# Antibody recognition of the C-terminal region of a Bacillaceae tRNA methyltransferase

The most distinctive residue of the site was the lysine that ends the target sequence, placing a long, positively charged side chain just beyond the last helix. The target was a tRNA methyltransferase from Bacillaceae, possibly a single domain of it, and the binder was an antibody Fv. All structures and outcomes described here came from computational prediction, and none was confirmed by experiment.

Target sequence: MKLIQNMVNYKVNIITGAELFKYARQFNVKISREDAEKIADYVRGKQLDIFDDEARSKALKDIAKITSPLTAKEINRVFVLLAK

Starting antibody: VH: QVQLVQSGAEVKKPGASVKVSCKASGYNFNYPKIHWVRQAPGQGLEWMGRILAQLGFTKYAPRLQDRVTMTRDTSTSTVYMELSSLRSEDTAVYYCARDGPNGEDGLAYWGQGTTVTVSS VL: DVVMTQSPLSLPVTLGQPASISCKSSQSVENIFGNNLLNWFQQRPGQSPRRLIYEASNRDSGVPDRFSGSGSGTDFTLKISRVEAEDVGVYYCMQSKSSPLTFGQGTRLEIK

In silico complex, binder last:
Amino acid sequence: MKLIQNMVNYKVNIITGAELFKYARQFNVKISREDAEKIADYVRGKQLDIFDDEARSKALKDIAKITSPLTAKEINRVFVLLAK
Amino acid sequence: QVQLVQSGAEVKKPGASVKVSCKASGYNFNYPKIHWVRQAPGQGLEWMGRILAQLGFTKYAPRLQDRVTMTRDTSTSTVYMELSSLRSEDTAVYYCARDGPNGEDGLAYWGQGTTVTVSS
Amino acid sequence: DVVMTQSPLSLPVTLGQPASISCKSSQSVENIFGNNLLNWFQQRPGQSPRRLIYEASNRDSGVPDRFSGSGSGTDFTLKISRVEAEDVGVYYCMQSKSSPLTFGQGTRLEIK
Repeated sequence: MKLIQNMVNYKVNIITGAELFKYARQFNVKISREDAEKIADYVRGKQLDIFDDEARSKALKDIAKITSPLTAKEINRVFVLLAK
Repeated sequence: QVQLVQSGAEVKKPGASVKVSCKASGYNFNYPKIHWVRQAPGQGLEWMGRILAQLGFTKYAPRLQDRVTMTRDTSTSTVYMELSSLRSEDTAVYYCARDGPNGEDGLAYWGQGTTVTVSS
Repeated sequence: DVVMTQSPLSLPVTLGQPASISCKSSQSVENIFGNNLLNWFQQRPGQSPRRLIYEASNRDSGVPDRFSGSGSGTDFTLKISRVEAEDVGVYYCMQSKSSPLTFGQGTRLEIK
């Protein structure tokens, strides 16, 4: 259980904008390539724990500021898929 | 139309294990989570955990995490819930349920239920 | 864990009259987008639960419009504007904001 969570968190923290955009289309998450790049730059190296509710909520608020509330809502669908 | 079809009733002795299956059909490209919920006779509903059907990642209710294991077989679109070290209080109807496409639409579709009876 | 508390636990109602069920959570079930992740289920005798309402106020497809949900944060209500015989069963609220997912105790609706 924790090993799998660590692997997911690791992937999230190194994800490229191109990978994020590809997965977003695969899961029908509507974000632009530009926003995918901004989100990837934001998460890189932060050691984000998407399984921690407070850390996830803070990340989503920050993503809303660097992109938009709509983009943050879309990316939240991915976080919820993995975390909850 | 989404359908969740579960395996048949089980009768077990204390200390044994039970494995219940849930075959999913009619789901689309976005794979939501499959959850397991149980209901003891005359009692309310208890969430046991969930599995991401495509990825196999699991999350279990803390009360059950030492005894529950969820797995899946993607080739048959089937998920499994195994509960070990059975006790009489594990007598319940066990449901699989799928959330909606957004992942925050909790438990939109339900299986028919599987009765598990644990008796000496 | 988020504790969900329903009242009343038993609700005898005369056919054609309204019914109201309260659900209170020990902490807010509102996400950062303002969505209240509160669901209502109906379980008719001998059947699996059926979702009626999601996100506090949205009816699922095929659910009669006499069912409505309202509330926000920690206080939620399911209303049935005019109870029919097929409404007999147990009603549950459930929060889907935080893991583990947690249900209220259930409210048994009966025709008196």

Residues are numbered sequentially along each chain, without an antibody numbering scheme. Each design was made from, and compared with, the current lead, initially the starting antibody.

## The heavy-chain CDR-H3 and CDR-H2 loops

Mutation of heavy-chain Asp105 to Gln, in CDR-H3, ranked worse. It removed a negative charge, but neither this design nor the starting antibody could be placed reliably on the target, so contacts could not explain the difference.

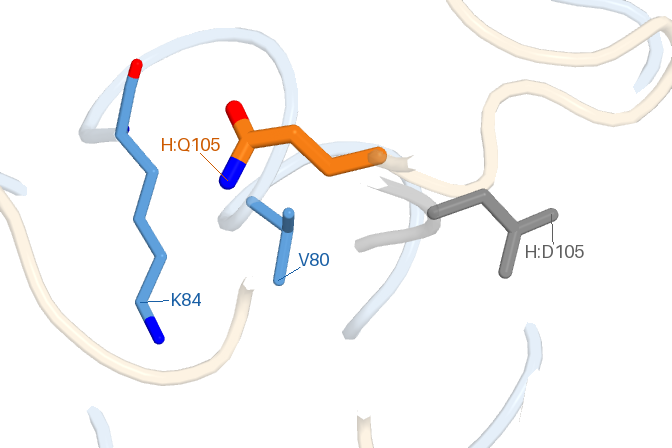
Heavy-chain Asp105 to Gln, with the old side chain in gray, the new one in orange, and target Val80 and Lys84 in blue. Dashes in these pictures mark polar contacts in a single prediction; the text follows the consensus of the predictions, so the two can differ.

In CDR-H2, heavy-chain Gln54 to Leu ranked better and became the current lead. The complex now had a well-defined arrangement, with the leucine against target Phe27. An aliphatic side chain probably suited this aromatic surface better than a polar amide.

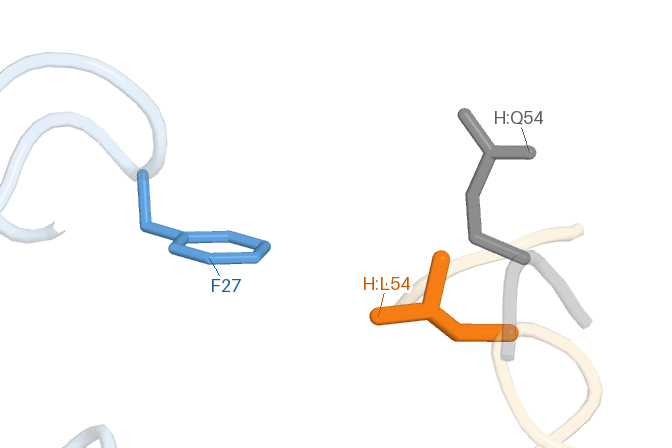
Heavy-chain Gln54 to Leu beside target Phe27.

Further along that loop, heavy-chain Thr58 to Ile ranked about the same and was not kept. Neither residue made a persistent contact with the target, so the added hydrophobic surface apparently had no partner.

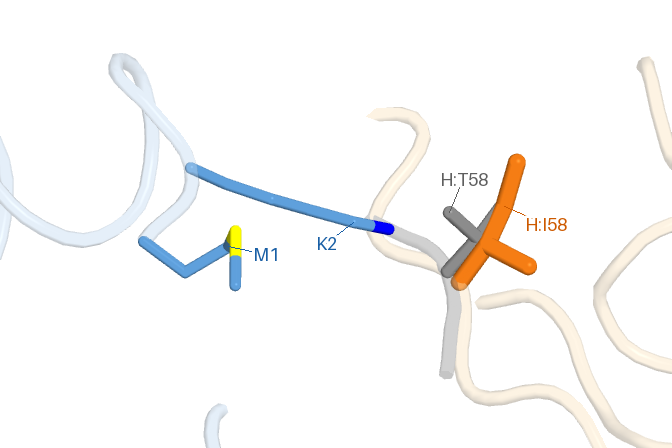
Heavy-chain Thr58 to Ile, with target Met1 and Lys2.

A design combining heavy-chain Arg50 to Phe and Leu54 to Trp, both in CDR-H2, ranked far worse. In the current lead, the arginine hydrogen-bonded to the backbone of target Ala83 and Lys84, and the leucine lay on target Phe27. The variant had no reliable placement. Lost hydrogen bonds, crowding by tryptophan, or both could have been responsible.

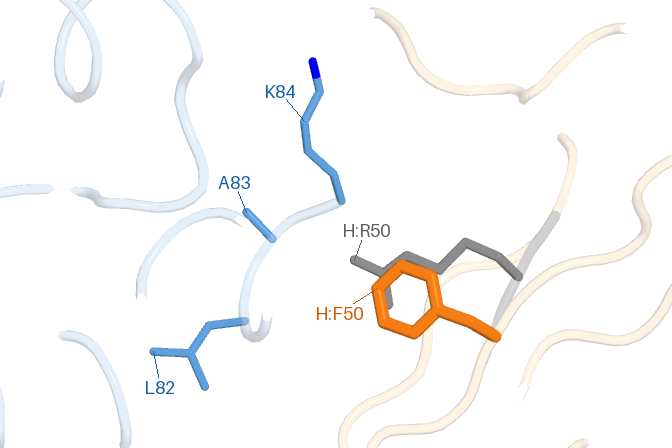
Heavy-chain Arg50 to Phe, with target Leu82, Ala83 and Lys84.

Made alone, heavy-chain Arg50 to Ile also ranked far worse and left the binding mode uncertain. Isoleucine lacks both the reach of arginine and its side-chain hydrogen-bond donors, which suggested that bonding to the target's terminal backbone helped to anchor the antibody.

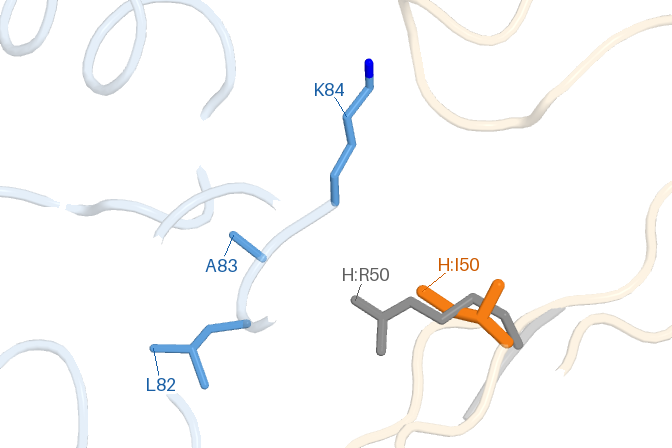
Heavy-chain Arg50 to Ile, superimposed on the earlier design's pose, with target Leu82, Ala83 and Lys84.

## CDR-H1 and the surrounding loops

Heavy-chain Tyr31 to Trp, in CDR-H1, left the ranking essentially unchanged and was not retained. Tyrosine rested against target Phe27, and the larger indole also reached target Leu81, without evident benefit.

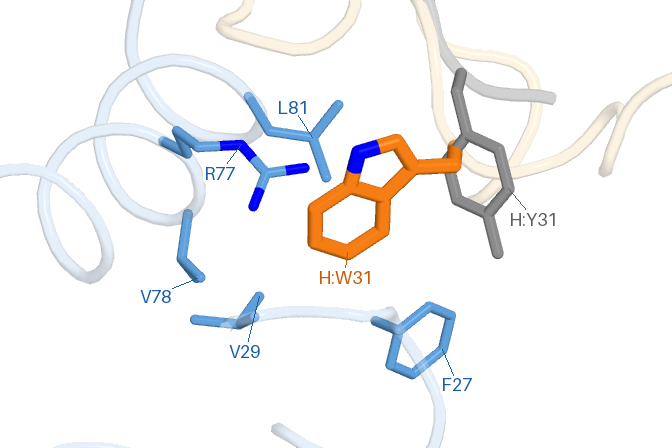
Heavy-chain Tyr31 to Trp among target Phe27, Val29, Arg77, Val78 and Leu81.

Pairing heavy-chain Glu104 to Asn in CDR-H3 with light-chain Ile32 to Thr in CDR-L1 gave a design that ranked far worse. The glutamate had formed a salt bridge with target Lys84, hydrogen-bonded to target Asn76 and touched target Val80. The isoleucine had covered target Leu60 and Lys61. No dependable complex emerged, and the loss of charge could not be separated from the loss of nonpolar surface.

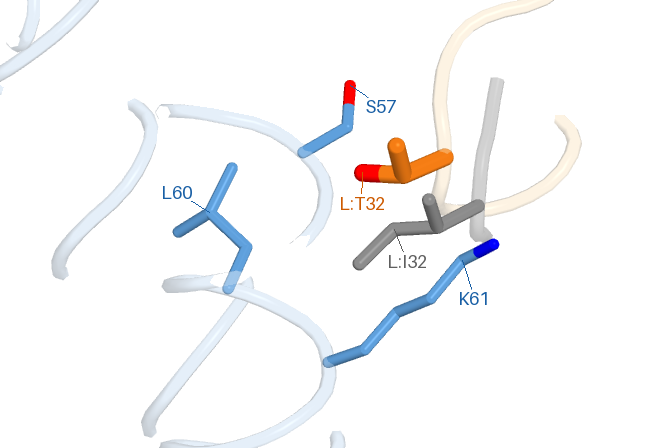
Light-chain Ile32 to Thr, with target Ser57, Leu60 and Lys61.

Heavy-chain Arg50 to Phe, this time with light-chain Ser98 to Glu in CDR-L3, ranked far worse, and the antibody had no settled orientation. The serine had only grazed target Asp53 and Lys84. Losing the arginine's backbone hydrogen bonds was a plausible cause, although the new negative charge may have contributed.

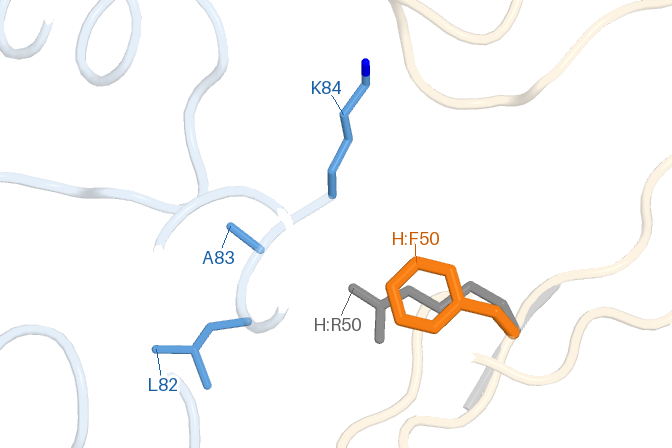
Heavy-chain Arg50 to Phe, overlaid on the earlier design's pose, with target Leu82, Ala83 and Lys84.

Heavy-chain Tyr31 to Met ranked about level with the current lead, which kept its tyrosine. Like tryptophan, methionine preserved the contact with target Phe27 and added target Leu81. The position therefore seemed not to require an aromatic ring.

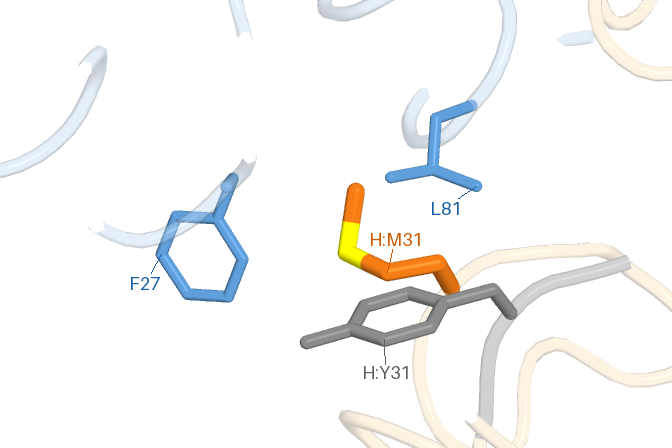
Heavy-chain Tyr31 to Met, with target Phe27 and Leu81.

## The heavy chain along the target's last helix

In CDR-H2, heavy-chain Phe57 to Leu ranked better and was carried forward. Phenylalanine had contacted target Ile4, Val8 and Leu82, whereas leucine met target Ile4, Gln5, Phe51 and Leu82. Heavy-chain Lys33 and Lys59 gained hydrogen bonds to the backbone of target Leu81 and Phe51, respectively, and the backbone of heavy-chain Thr58 bonded to target Gln5. The smaller hydrophobic side chain may have let the loops settle closer.

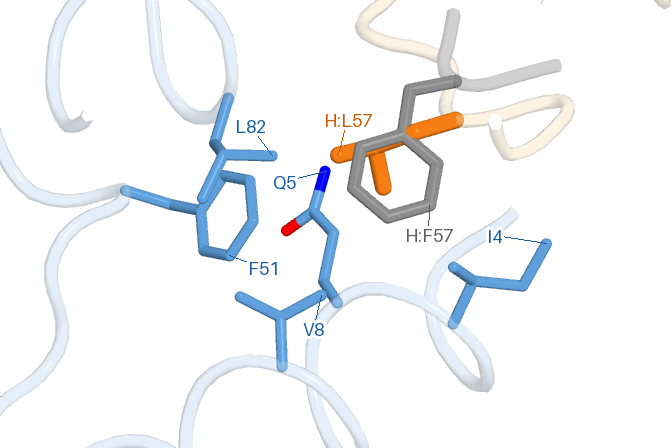
Heavy-chain Phe57 to Leu among target Ile4, Gln5, Val8, Phe51 and Leu82.

Heavy-chain Pro32 to His, in CDR-H1, ranked better and joined the current lead. Proline had made no lasting contact, and histidine only brushed target Leu81. Heavy-chain Lys33 now lay against target Leu81 and moved its hydrogen bond to the backbone of target Lys84, while heavy-chain Leu57 reached target Met1. The hydrogen bonds just gained by heavy-chain Thr58 and Lys59 disappeared. The benefit was probably indirect, perhaps from releasing proline's constraint on the loop.

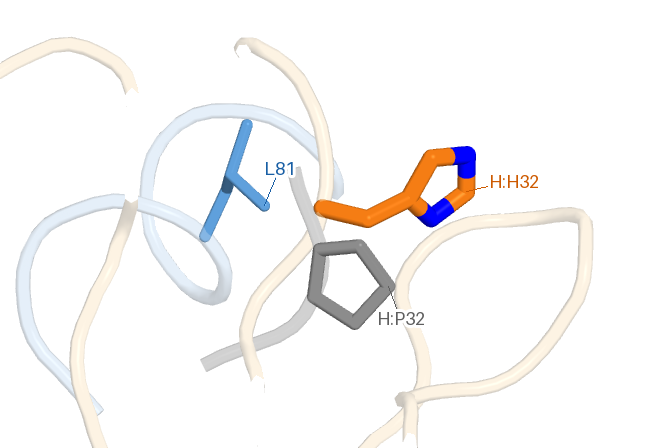
Heavy-chain Pro32 to His beside target Leu81.

Together, heavy-chain Tyr31 to Gln and Arg50 to Tyr ranked worse. Glutamine stayed on target Phe27 and added a hydrogen bond to the backbone of target Gln26. The new tyrosine leaned on target Lys84 but lacked the arginine's hydrogen bonds, by then made to the backbone of target Leu82 and Lys84. Heavy-chain Lys33 also lost its bond to target Lys84, and heavy-chain Leu57 left target Phe51 and Leu82. Contacts gained by heavy-chain Glu104 with target Asn76, Val80 and Lys84 apparently did not compensate.

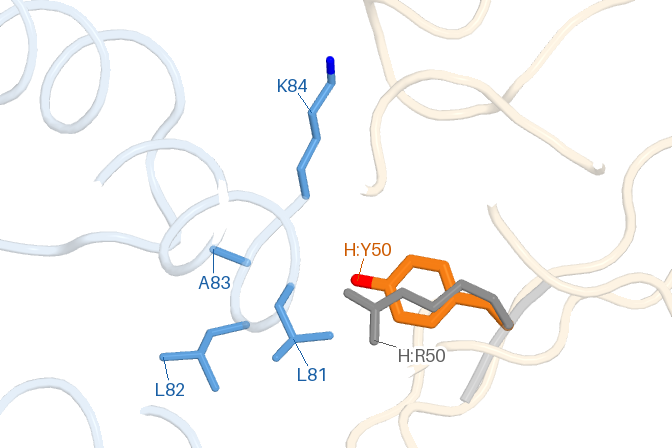
Heavy-chain Arg50 to Tyr, with target Leu81, Leu82, Ala83 and Lys84.

## Around target Lys73 and the chain termini

Light-chain Asn35 to Glu in CDR-L1, made with light-chain Leu101 to Tyr in CDR-L3, ranked better, and both mutations were kept. Asparagine had scarcely reached target Lys73, whereas glutamate lay along it and formed a salt bridge. Leucine had no consistent partner, whereas tyrosine rested against target Lys84. Charge pairing and aromatic packing both suit lysine, so either mutation could have supplied the gain.

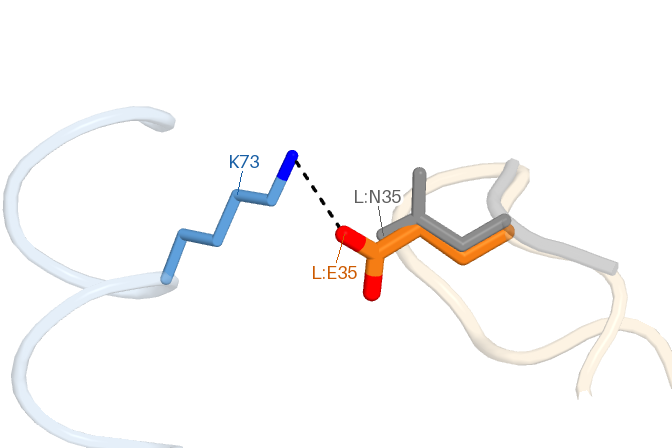
Light-chain Asn35 to Glu beside target Lys73.

With heavy-chain Gly56 to Tyr and Lys59 to Glu, both in CDR-H2, the design ranked far worse and could not be positioned reliably. The glycine had lightly touched target Met1, and the lysine had hydrogen-bonded to the backbone of target Ala83. A glutamate side chain cannot donate that bond, and tyrosine may not have fitted in place of glycine, but the effects were not separated.

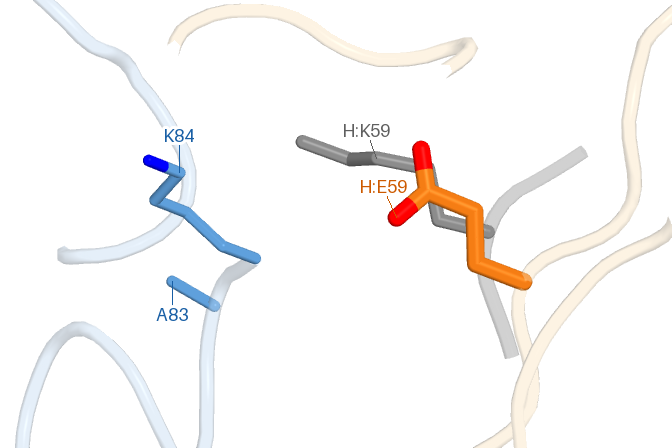
Heavy-chain Lys59 to Glu, with target Ala83 and Lys84.

Light-chain Glu35 to Asp ranked about the same, so glutamate stayed. The shorter side chain kept the salt bridge to target Lys73 but no longer lay along it, while light-chain Phe33 gained contact with target Leu60. Either acidic residue appeared adequate here.

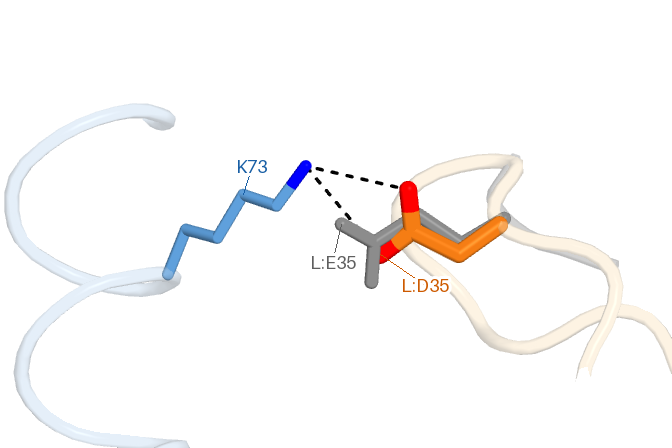
Light-chain Glu35 to Asp beside target Lys73.

The combination of heavy-chain Tyr31 to Glu and Arg50 to Ser ranked far worse. Tyrosine had by then contacted target Gln26 and Phe27, and glutamate kept only the latter. Serine merely skimmed target Lys84, where arginine had bonded to the backbone of target Leu82 and Lys84. The earlier isoleucine variant made loss of arginine the likelier cause, though the glutamate was never tested alone.

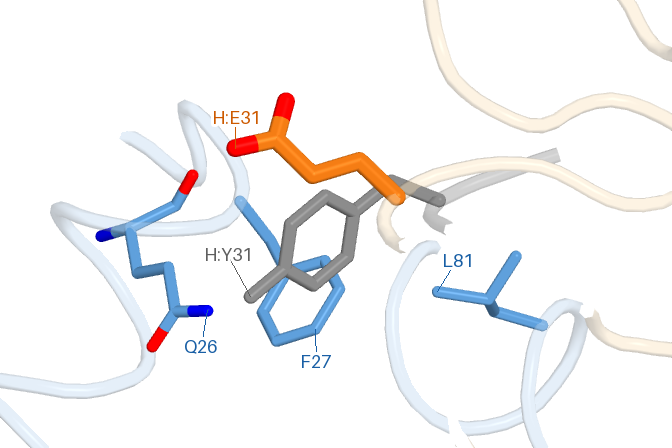
Heavy-chain Tyr31 to Glu, with target Gln26, Phe27 and Leu81.

Heavy-chain Leu57 to Arg ranked far worse and yielded no well-defined complex. Leucine had sat among target Ile4, Phe51 and Leu82, a hydrophobic patch that probably could not accommodate a long, charged side chain.

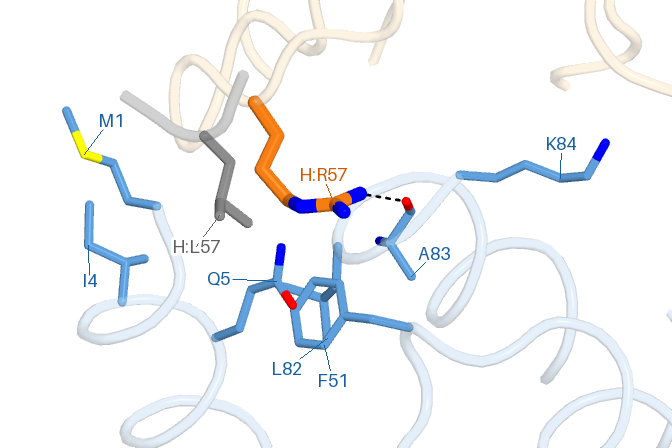
Heavy-chain Leu57 to Arg, with target residues including Ile4, Phe51 and Leu82.

## The interface as a whole

The best design carried heavy-chain Pro32 to His, Gln54 to Leu and Phe57 to Leu, with light-chain Asn35 to Glu and Leu101 to Tyr. It ranked far better than the starting antibody, and its interface was predicted with confidence.

Final antibody: VH: QVQLVQSGAEVKKPGASVKVSCKASGYNFNYHKIHWVRQAPGQGLEWMGRILALLGLTKYAPRLQDRVTMTRDTSTSTVYMELSSLRSEDTAVYYCARDGPNGEDGLAYWGQGTTVTVSS VL: DVVMTQSPLSLPVTLGQPASISCKSSQSVENIFGENLLNWFQQRPGQSPRRLIYEASNRDSGVPDRFSGSGSGTDFTLKISRVEAEDVGVYYCMQSKSSPYTFGQGTRLEIK

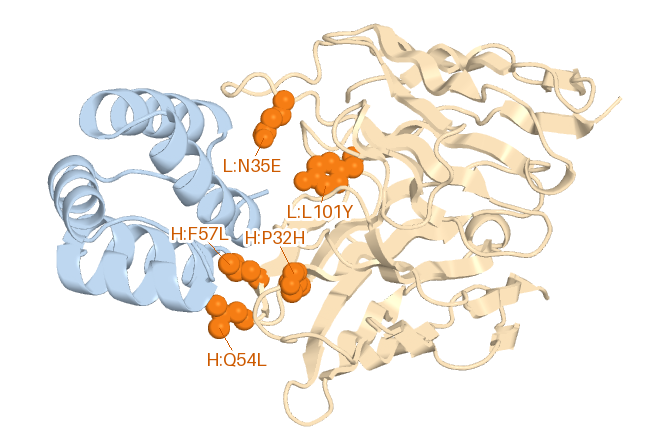
The whole final complex, with the target in pale blue, the antibody in pale orange, and side chains that differ from the start as orange spheres.

The predictions favored a binder that offered hydrogen-bond donors to the target's C-terminal backbone, through heavy-chain Lys33, Arg50 and Lys59. Around these they favored moderately sized hydrophobic side chains, with heavy-chain Leu54 on target Phe27 and heavy-chain Leu57 among target Ile4, Phe51 and Leu82. Histidine was preferred to proline at heavy-chain position 32. In the light chain, an acidic residue at position 35 and tyrosine at 101 were favored as a pair, facing target Lys73 and Lys84.

Heavy-chain position 31 tolerated tryptophan or methionine, and position 58 isoleucine, without gain. The changes to avoid, on these predictions, were replacing heavy-chain Arg50, putting arginine at heavy-chain position 57, and placing glutamine at heavy-chain position 54 or 105. Heavy-chain Gly56, Lys59 and Glu104 and light-chain Ile32 also seemed best preserved, although that evidence came only from paired mutations.